# Nanobody interface variants against a Clostridium DUF5659 protein

The target is a DUF5659 domain-containing protein from Clostridium.

Target sequence: MDKIELENRQKKLLKELDAELEKLNKKLLRELGERKMDREIKIVNRGKVAYLYTNGIFEDRVEKIERNGQEMYAFVYKMNEELQKLLNEFDKDIELKKYNASFKHVALAVKKCKAQE

Starting nanobody (VHH), numbered sequentially along the chain: QVQLQESGGGLVAAGGSLRLSCAASGNTDIIIQMGWYRQAPGKERELVASILNNGDTNYADSVKGRFTISRDNAKNTVYLAMASLKPEDTAVYYCAASNLYDDDPSSYTEKDYNYWGQGTQVTVSS

This is the structural model for those sequences.
């Protein structure tokens, strides 16, 4: 095997190795992104958060977010079967939803009264 | 991790119909809101329609009465039925998903969507 053939084989092998490393690197980056965001949910509805507290479920963290020019707070949880069940129960609880809506209505009425002062 | 794959795009005459599909895979139990965005050449990406996991929907004014979004939670798939198509509907349509719980589908902004498909082209000819 002459020197030129050896150099060409080395170049080909290096190119094949670089391609395989690039493929592996893309796979690792995808898996790391999946682990970082894996199974997290965010909740902005305070009634849902309060319902979770009464059932002994607490957020992992609170994040400040901005929506339509307003600051809001998102409560972050790791999803699991218990959390999913509780959220489904909250969504189906018509009387609790009526209570939460009524409480918000009272707060609005007070705000309107203050604005007329 | 959530992956979204759109399908159903294509070329259609004005007045025609198409149905787009978006299949979600991965950690699909965290998907709360799904939606369709579109981007025409030289324009900003805009919301078309969205649907919460409870079935509540939101539509852009430009598509109300013509487009219908629906969701099959068992298949983790969202659909966009498009009728009475106009040349102005020509765009790349993107499926998007959010892990943010909000009771009002209209309050979501583009930044709330964490997962995006690659898009499917819809072209409406005169």
């Amino acid at each position: 095997m002459d020197k030129i053939e050896l150099e060409n084989r080395q170049k080909k092998l290096l190119k094949e190795l670089d391609a395989e490393l690039e493929k592996l690197n893309k796979k690792l980056l995808r898996e790391l992104g999946e682990r970082k965001m894996d199974r997290e949910i965010k909740i902005v509805n305070r009634g849902k958060v309060a319902y979770l507290y009464t059932n002994g479920i607490f957020e992992d963290r609170v994040e400040k977010i901005e929506r339509n020019g307003q600051e809001m707070y998102a409560f972050v949880y790791k999803m699991n079967e218990e959390l999913q069940k509780l959220l489904n129960e909250f969504d189906k609880d018509i009387e609790l939803k009526k209570y939460n809506a009524s409480f918000k209505h009272v707060a609005l009425a007070v705000k309107k009264c203050k604005a007329q002062e | 991790q959530v992956q979204l794959q759109e399908s159903g795009g294509g070329l259609v005459a004005a007045g025609g119909s198409l149905r787009l599909s978006c299949a979600a895979s991965g950690n699909t139990d965290i998907i709360i809101q799904m939606g369709w965005y579109r981007q025409a050449p030289g324009k900003e990406r805009e919301l078309v329609a969205s649907i919460l996991n409870n079935g509540d929907t939101n539509y852009a004014d430009s598509v109300k009465g013509r487009f219908t979004i629906s969701r099959d939670n068992a298949k983790n798939t969202v659909y966009l039925a498009m009728a009475s198509l106009k040349p102005e509907d020509t765009a790349v349509y993107y499926c998007a998903a959010s892990n943010l719980y909000d009771d009002d589908p209209s309050s979501y902004t583009e930044k709330d969507y964490n997962y995006w498909g690659q898009g499917t082209q819809v072209t409406v000819s005169s």

All structures and outcomes below are computational predictions, and none has been tested experimentally.

## CDR3 and CDR1 near the target's R39 and I41

Trial 1, N114A in CDR3, is predicted to be neutral, so the starting design remains the reference, the best design so far. Neither side chain makes steady contact with the target, which probably explains the tolerance. Elsewhere, binder Q1 gains a backbone hydrogen bond to target D38, and binder N99 loses its packing against target I41.

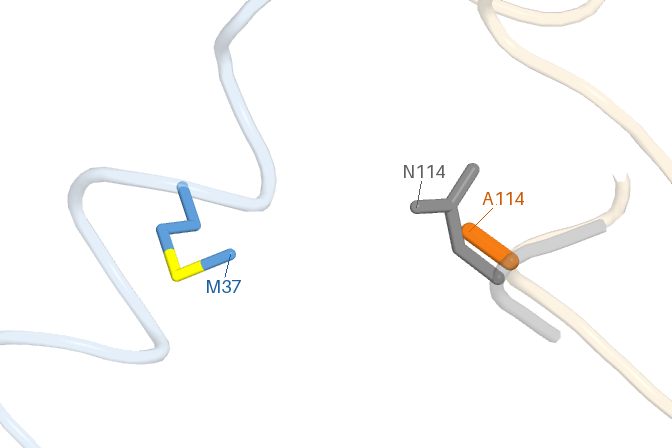
N114A near target M37, with the old side chain in gray, the new one in orange and target residues in blue. Here and below, any dashes link polar atoms that lie close in one sampled model; the description keeps to bonds found in a majority of the models.

In trial 2, D29F in CDR1 scores below the reference and is dropped. Binder D29 forms a salt bridge with R39 on a target helix, which an uncharged phenyl ring cannot reproduce. The variant cannot be placed on the target with confidence, so a role for the lost charge pair is only an inference.

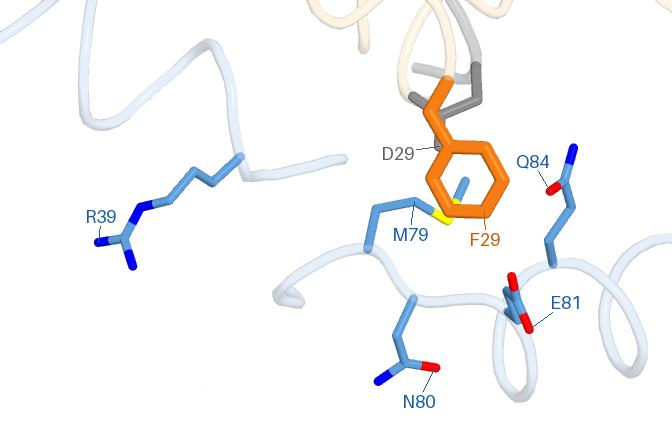
D29F with target R39, M79, N80, E81 and Q84.

Y101F, in CDR3, scores level with the reference in trial 3 and is not kept. Binder Y101 makes backbone-to-backbone hydrogen bonds with target K42 and V44, while its ring lies against I43, K48 and L87. Phenylalanine preserves all of these and also reaches target I41. The tyrosine hydroxyl therefore appears dispensable in this largely nonpolar site.

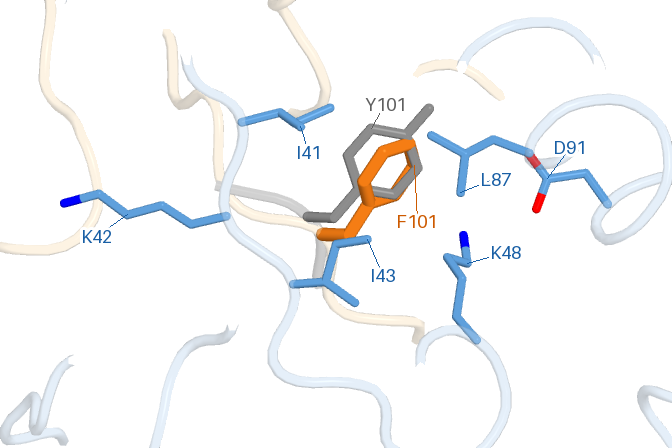
Y101F with target I41, K42, I43, K48, L87 and D91.

Trial 4 combines D29F, Y101W and T109G, with a neutral predicted effect that leaves the reference unchanged. Binder F29 gives up the salt bridge to target R39 and rests against M79. W101 keeps the tyrosine's contacts and adds target I41, while G109 loses the threonine's marginal contact with target N68. Binder Q1, N27 and I30 all gain contacts with target D38. Since D29F alone is deleterious, the accompanying replacements seem to offset it.

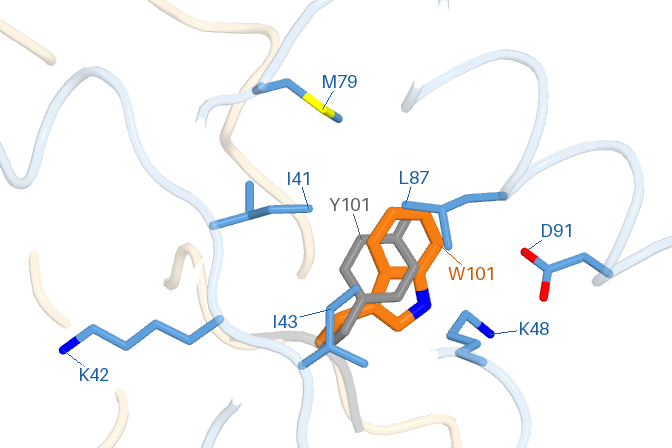
Y101W, from the combined variant, with target I41, K42, I43, K48, M79, L87 and D91.

## CDR3 along the target strands

The replacement in trial 5, L100S, is predicted to be strongly deleterious and is discarded. Binder L100 packs against K42 on a target strand, and the serine variant has no reliable modelled position on the target. Leucine can cover the aliphatic part of a lysine, whereas serine is probably too small and polar to do so.

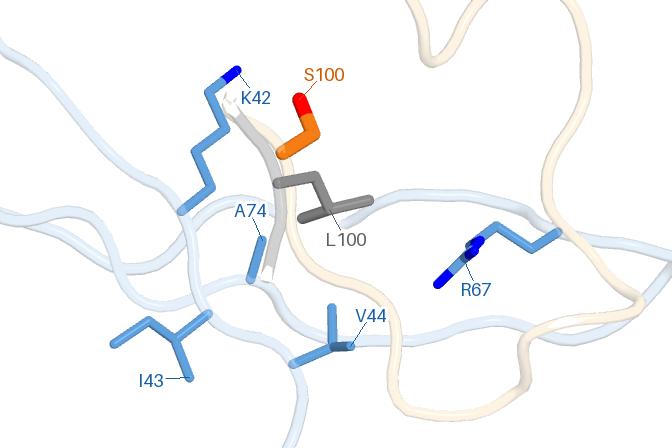
L100S laid onto the earlier design's pose, with target K42, I43, V44, R67 and A74.

Together, S107T, T109V and D112G in CDR3 score far below the reference in trial 6, and none is retained. In the reference, binder S107 hydrogen-bonds to target R67, D112 packs against and forms a salt bridge with the same arginine, and T109 grazes target N68. The variant yields no dependable complex. Removing an acidic partner of R67 is a plausible cause, but the replacements cannot be judged separately.

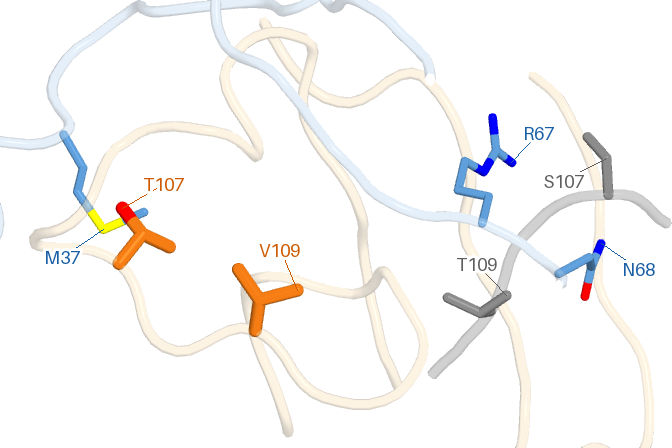
S107T and T109V laid onto the earlier design's pose, with target M37, R67 and N68.

Trial 7 introduces Y101L, D103Y and D112N, which are jointly predicted to be strongly deleterious and are set aside. They remove the binder's aromatic ring at 101, the D112 salt bridge to target R67, and the D103 carboxylate that hydrogen-bonds to target N45 and pairs with K48. The placement of the variant is uncertain, and any of these losses could contribute.

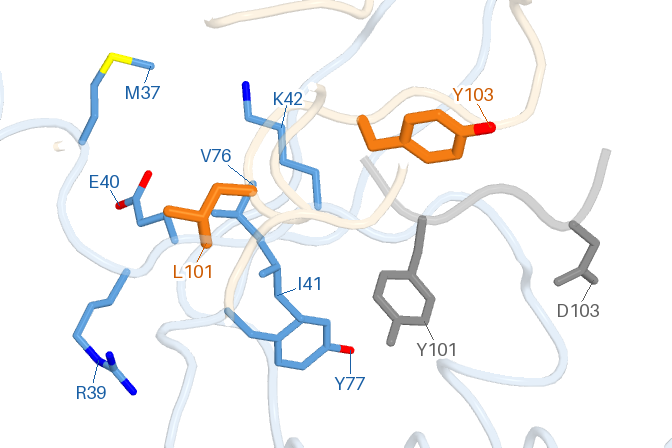
Y101L and D103Y laid onto the earlier design's pose, with target M37, R39, E40, I41, K42, V76 and Y77.

With D29T, D103W and N114M, trial 8 scores far below the reference, which stays in place. No binding arrangement is predicted with confidence. Binder position 114 has no steady contact and tolerates alanine, so the likelier causes are the loss of the aspartates that pair with target R39 and K48, or the bulk of tryptophan at 103.

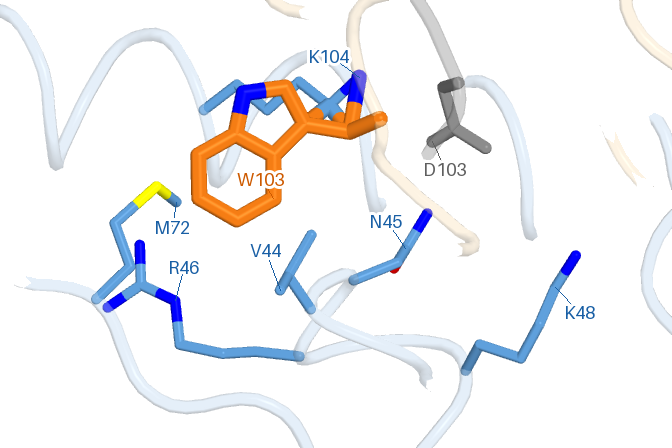
D103W with target V44, N45, R46, K48, M72 and K104.

Y101W alone, in trial 9, is predicted to be beneficial, and this variant becomes the reference. The tryptophan keeps the backbone bonds to target K42 and V44 and the packing against I43, K48 and L87, and adds I41. Binder S107 loses its backbone bond to target R67. Phenylalanine also reaches I41 without benefit, so the gain may come from the larger indole filling the site more completely. This result also suggests that W101 supplies the compensation in trial 4.

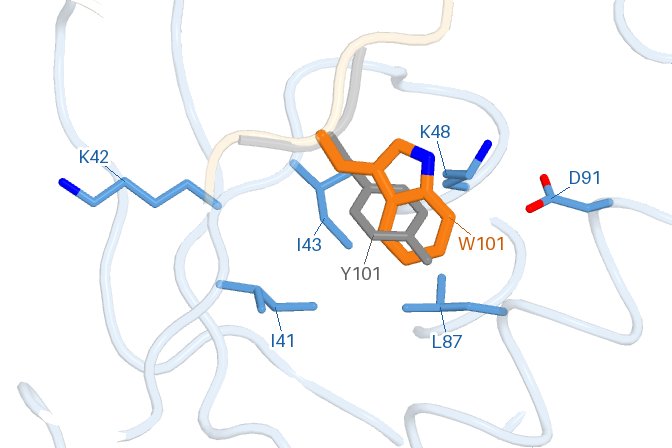
Y101W with target I41, K42, I43, K48, L87 and D91.

## The CDR1 side of the interface

In trial 10, I30L scores below the W101 reference and is not adopted. Both isomers pack against target R39 and M79, and binder D102 gains packing against target R67. These contacts do not explain the decline, although the β-branched isoleucine may suit the local shape of the loop better.

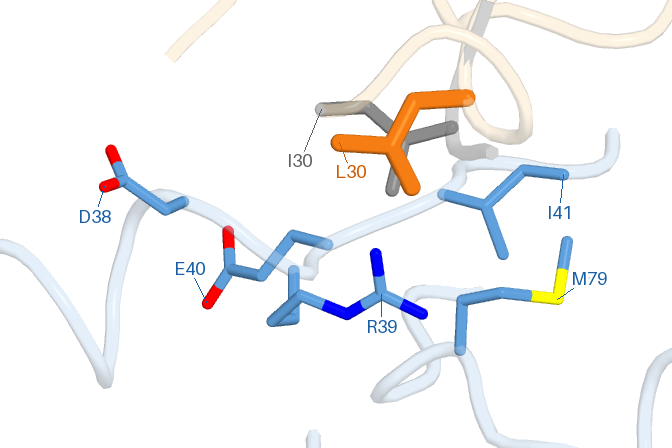
I30L with target D38, R39, E40, I41 and M79.

Trial 11 tests D29W, which is predicted to be deleterious, and the aspartate stays. In the current reference, binder D29 both pairs with target R39 and touches M79. Tryptophan lies against M79 and N80 but forfeits the salt bridge, while binder N27 and I30 gain packing against target D38. As with D29F alone, an aromatic ring seems a poor exchange for a charge that complements the arginine.

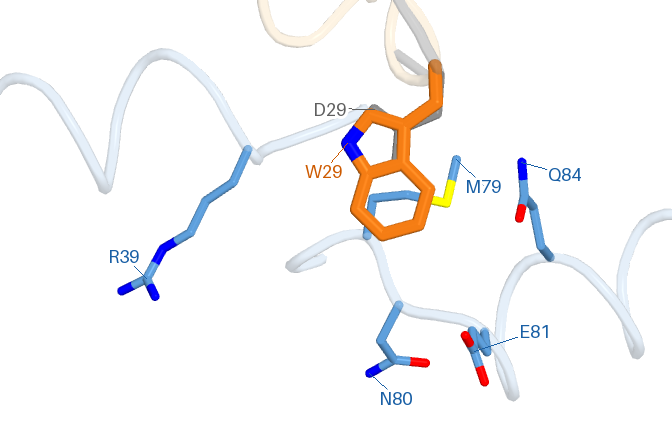
D29W with target R39, M79, N80, E81 and Q84.

I32Y scores above the reference in trial 12 and is carried forward with W101. Binder I32 has no steady target contact, whereas the longer tyrosine hydrogen-bonds to target K48. Binder W101 exchanges its contact with K48 for one with target M79, and L100 loses target V44. Binder N27 gains a hydrogen bond to target R39, and S107 recovers its backbone bond to R67. The benefit may come from the new polar contact, these rearrangements, or both.

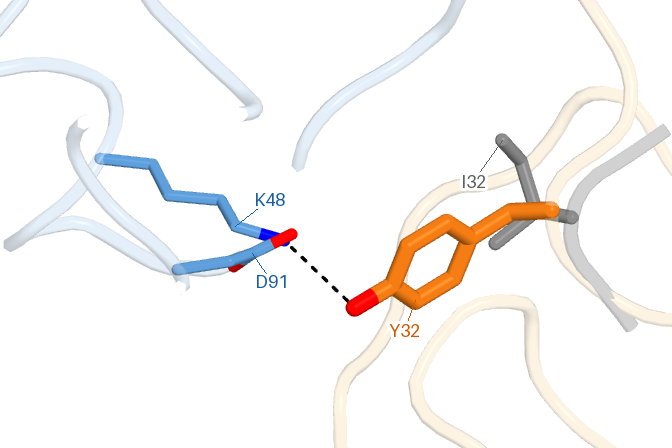
I32Y with target K48 and D91.

## The flanks of CDR3 and the CDR2 loop

The predicted effect of Y115R in trial 13 is neutral, and the reference keeps its tyrosine. Binder Y115, at the end of CDR3, makes no lasting contact, while arginine forms a salt bridge with target D38. An added charge pair is thus not necessarily a gain, perhaps because water competes effectively for it at the edge of the interface.

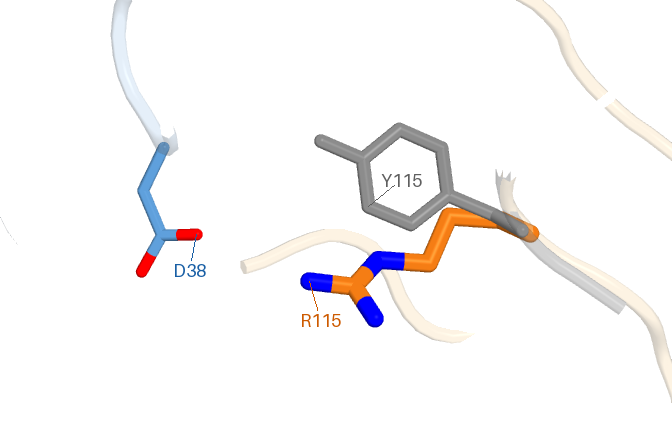
Y115R with target D38.

Trial 14, S107G, scores about the same as the reference and is not carried forward. Binder position 107 now bonds to target R67 through its backbone, which glycine does as readily as serine. The serine side chain therefore seems to add little, and the accompanying loss of the bond from binder N27 to target R39 has no evident cost.

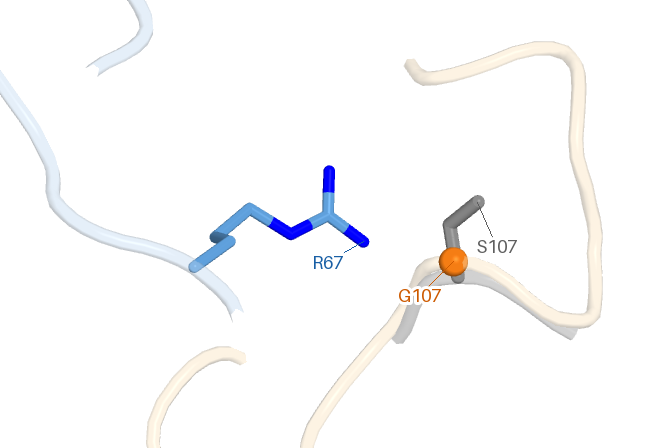
S107G with target R67.

Trial 15 joins L52N and N53S in CDR2 with S107R in CDR3. The combination is predicted to be beneficial, and all three enter the reference. Binder positions 52 and 53 make no steady contact before or after, but neighboring N54 now packs against target D91. Binder R107 keeps the backbone bond to target R67, though it brings like charges close together, and D102 gains packing against R67. An indirect adjustment of the loops is possible, but no single replacement can be credited.

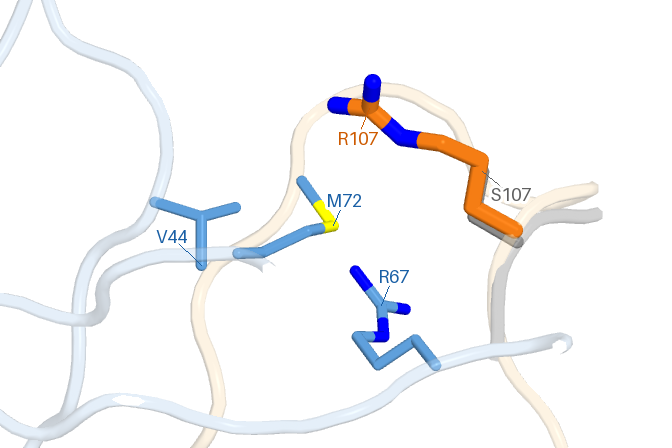
S107R with target V44, R67 and M72.

## The center of CDR3

In trial 16, L100F is predicted to be deleterious, so leucine is retained. Binder L100 now packs against target K42, I65 and R67, and phenylalanine keeps K42 and I65 but loses R67. That arginine also loses its packing with binder D102 and its backbone bond with R107, while gaining a contact with T109. Taken with L100S, this suggests that the site needs nonpolar bulk but accommodates a branched aliphatic chain better than a rigid ring.

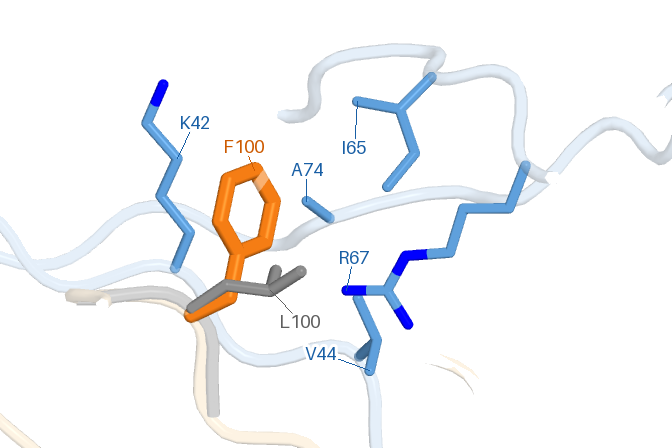
L100F with target K42, V44, I65, R67 and A74.

N99E, in trial 17, scores far below the reference and is rejected. Binder N99 hydrogen-bonds to the backbone of target E40 and pairs its own backbone with that of K42. The variant has no trustworthy predicted placement. Glutamate is longer, lacks the amide hydrogen-bond donor and would bring a negative charge near E40, any of which could disturb the pairing with this strand.

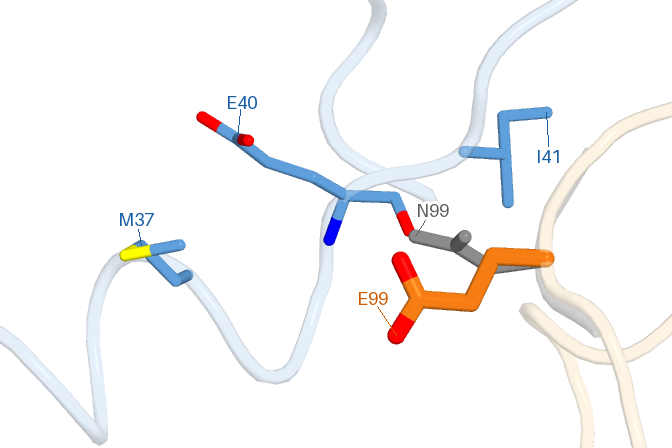
N99E laid onto the earlier design's pose, with target M37, E40 and I41.

Trial 18, D103G, scores below the reference, which is left unchanged. Binder D103 hydrogen-bonds to and packs against target N45 and forms a salt bridge with K48, despite lying near the like-charged D91. Glycine makes no steady contact, and the backbone bond from binder W101 to target V44 also disappears. New packing of binder N99 on target I41 and L100 on V44 does not make up the difference. The aspartate probably steadies this part of the loop, consistent with the poor results of both combinations that replace it.

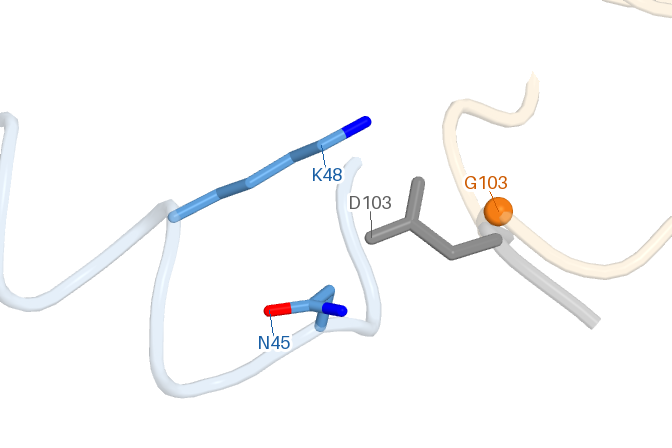
D103G with target N45 and K48.

## The interface as a whole

The best design is the trial 15 variant, carrying I32Y, L52N, N53S, Y101W and S107R. It scores far above the starting design, and its interface is predicted with moderate confidence.

Sequence of the best design: QVQLQESGGGLVAAGGSLRLSCAASGNTDIIYQMGWYRQAPGKERELVASINSNGDTNYADSVKGRFTISRDNAKNTVYLAMASLKPEDTAVYYCAASNLWDDDPSRYTEKDYNYWGQGTQVTVSS

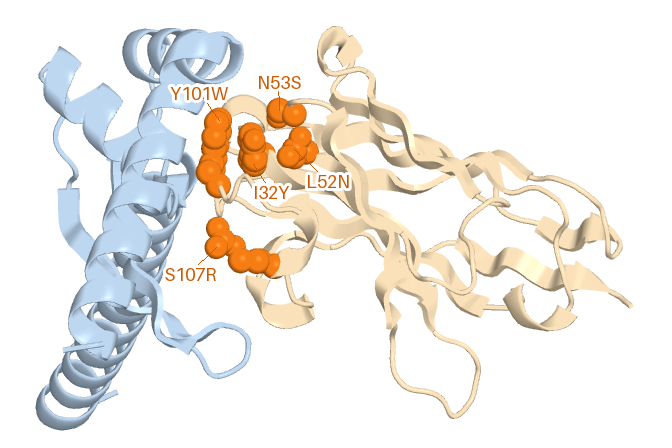
The whole final complex, with the target in pale blue, the binder in pale orange and the side chains that differ from the start as orange spheres.

The predictions favor a binder whose CDR3 pairs its backbone with target K42 and V44. Within this loop, they favor asparagine at 99 to bond with the backbone of target E40, leucine at 100 against target K42, I65 and R67, and tryptophan at 101 against target I41, I43, M79 and L87.

Around this core, the target's basic residues are met by binder aspartates: D29 for R39, D103 for K48, and D102 and D112 for R67. Support for the last pair is weaker, since D102 is never varied and D112 only in combinations. In CDR1, isoleucine is preferred at 30 and tyrosine at 32, although the bond from Y32 to target K48 is not among the steady contacts of the final model. Binder positions 107, 114 and 115 tolerate some variation.

The predictions disfavor glutamate at binder position 99, a small polar or aromatic side chain at 100, and loss of the aspartate at 103. They also argue against trading the charge pair at 29 for aromatic packing.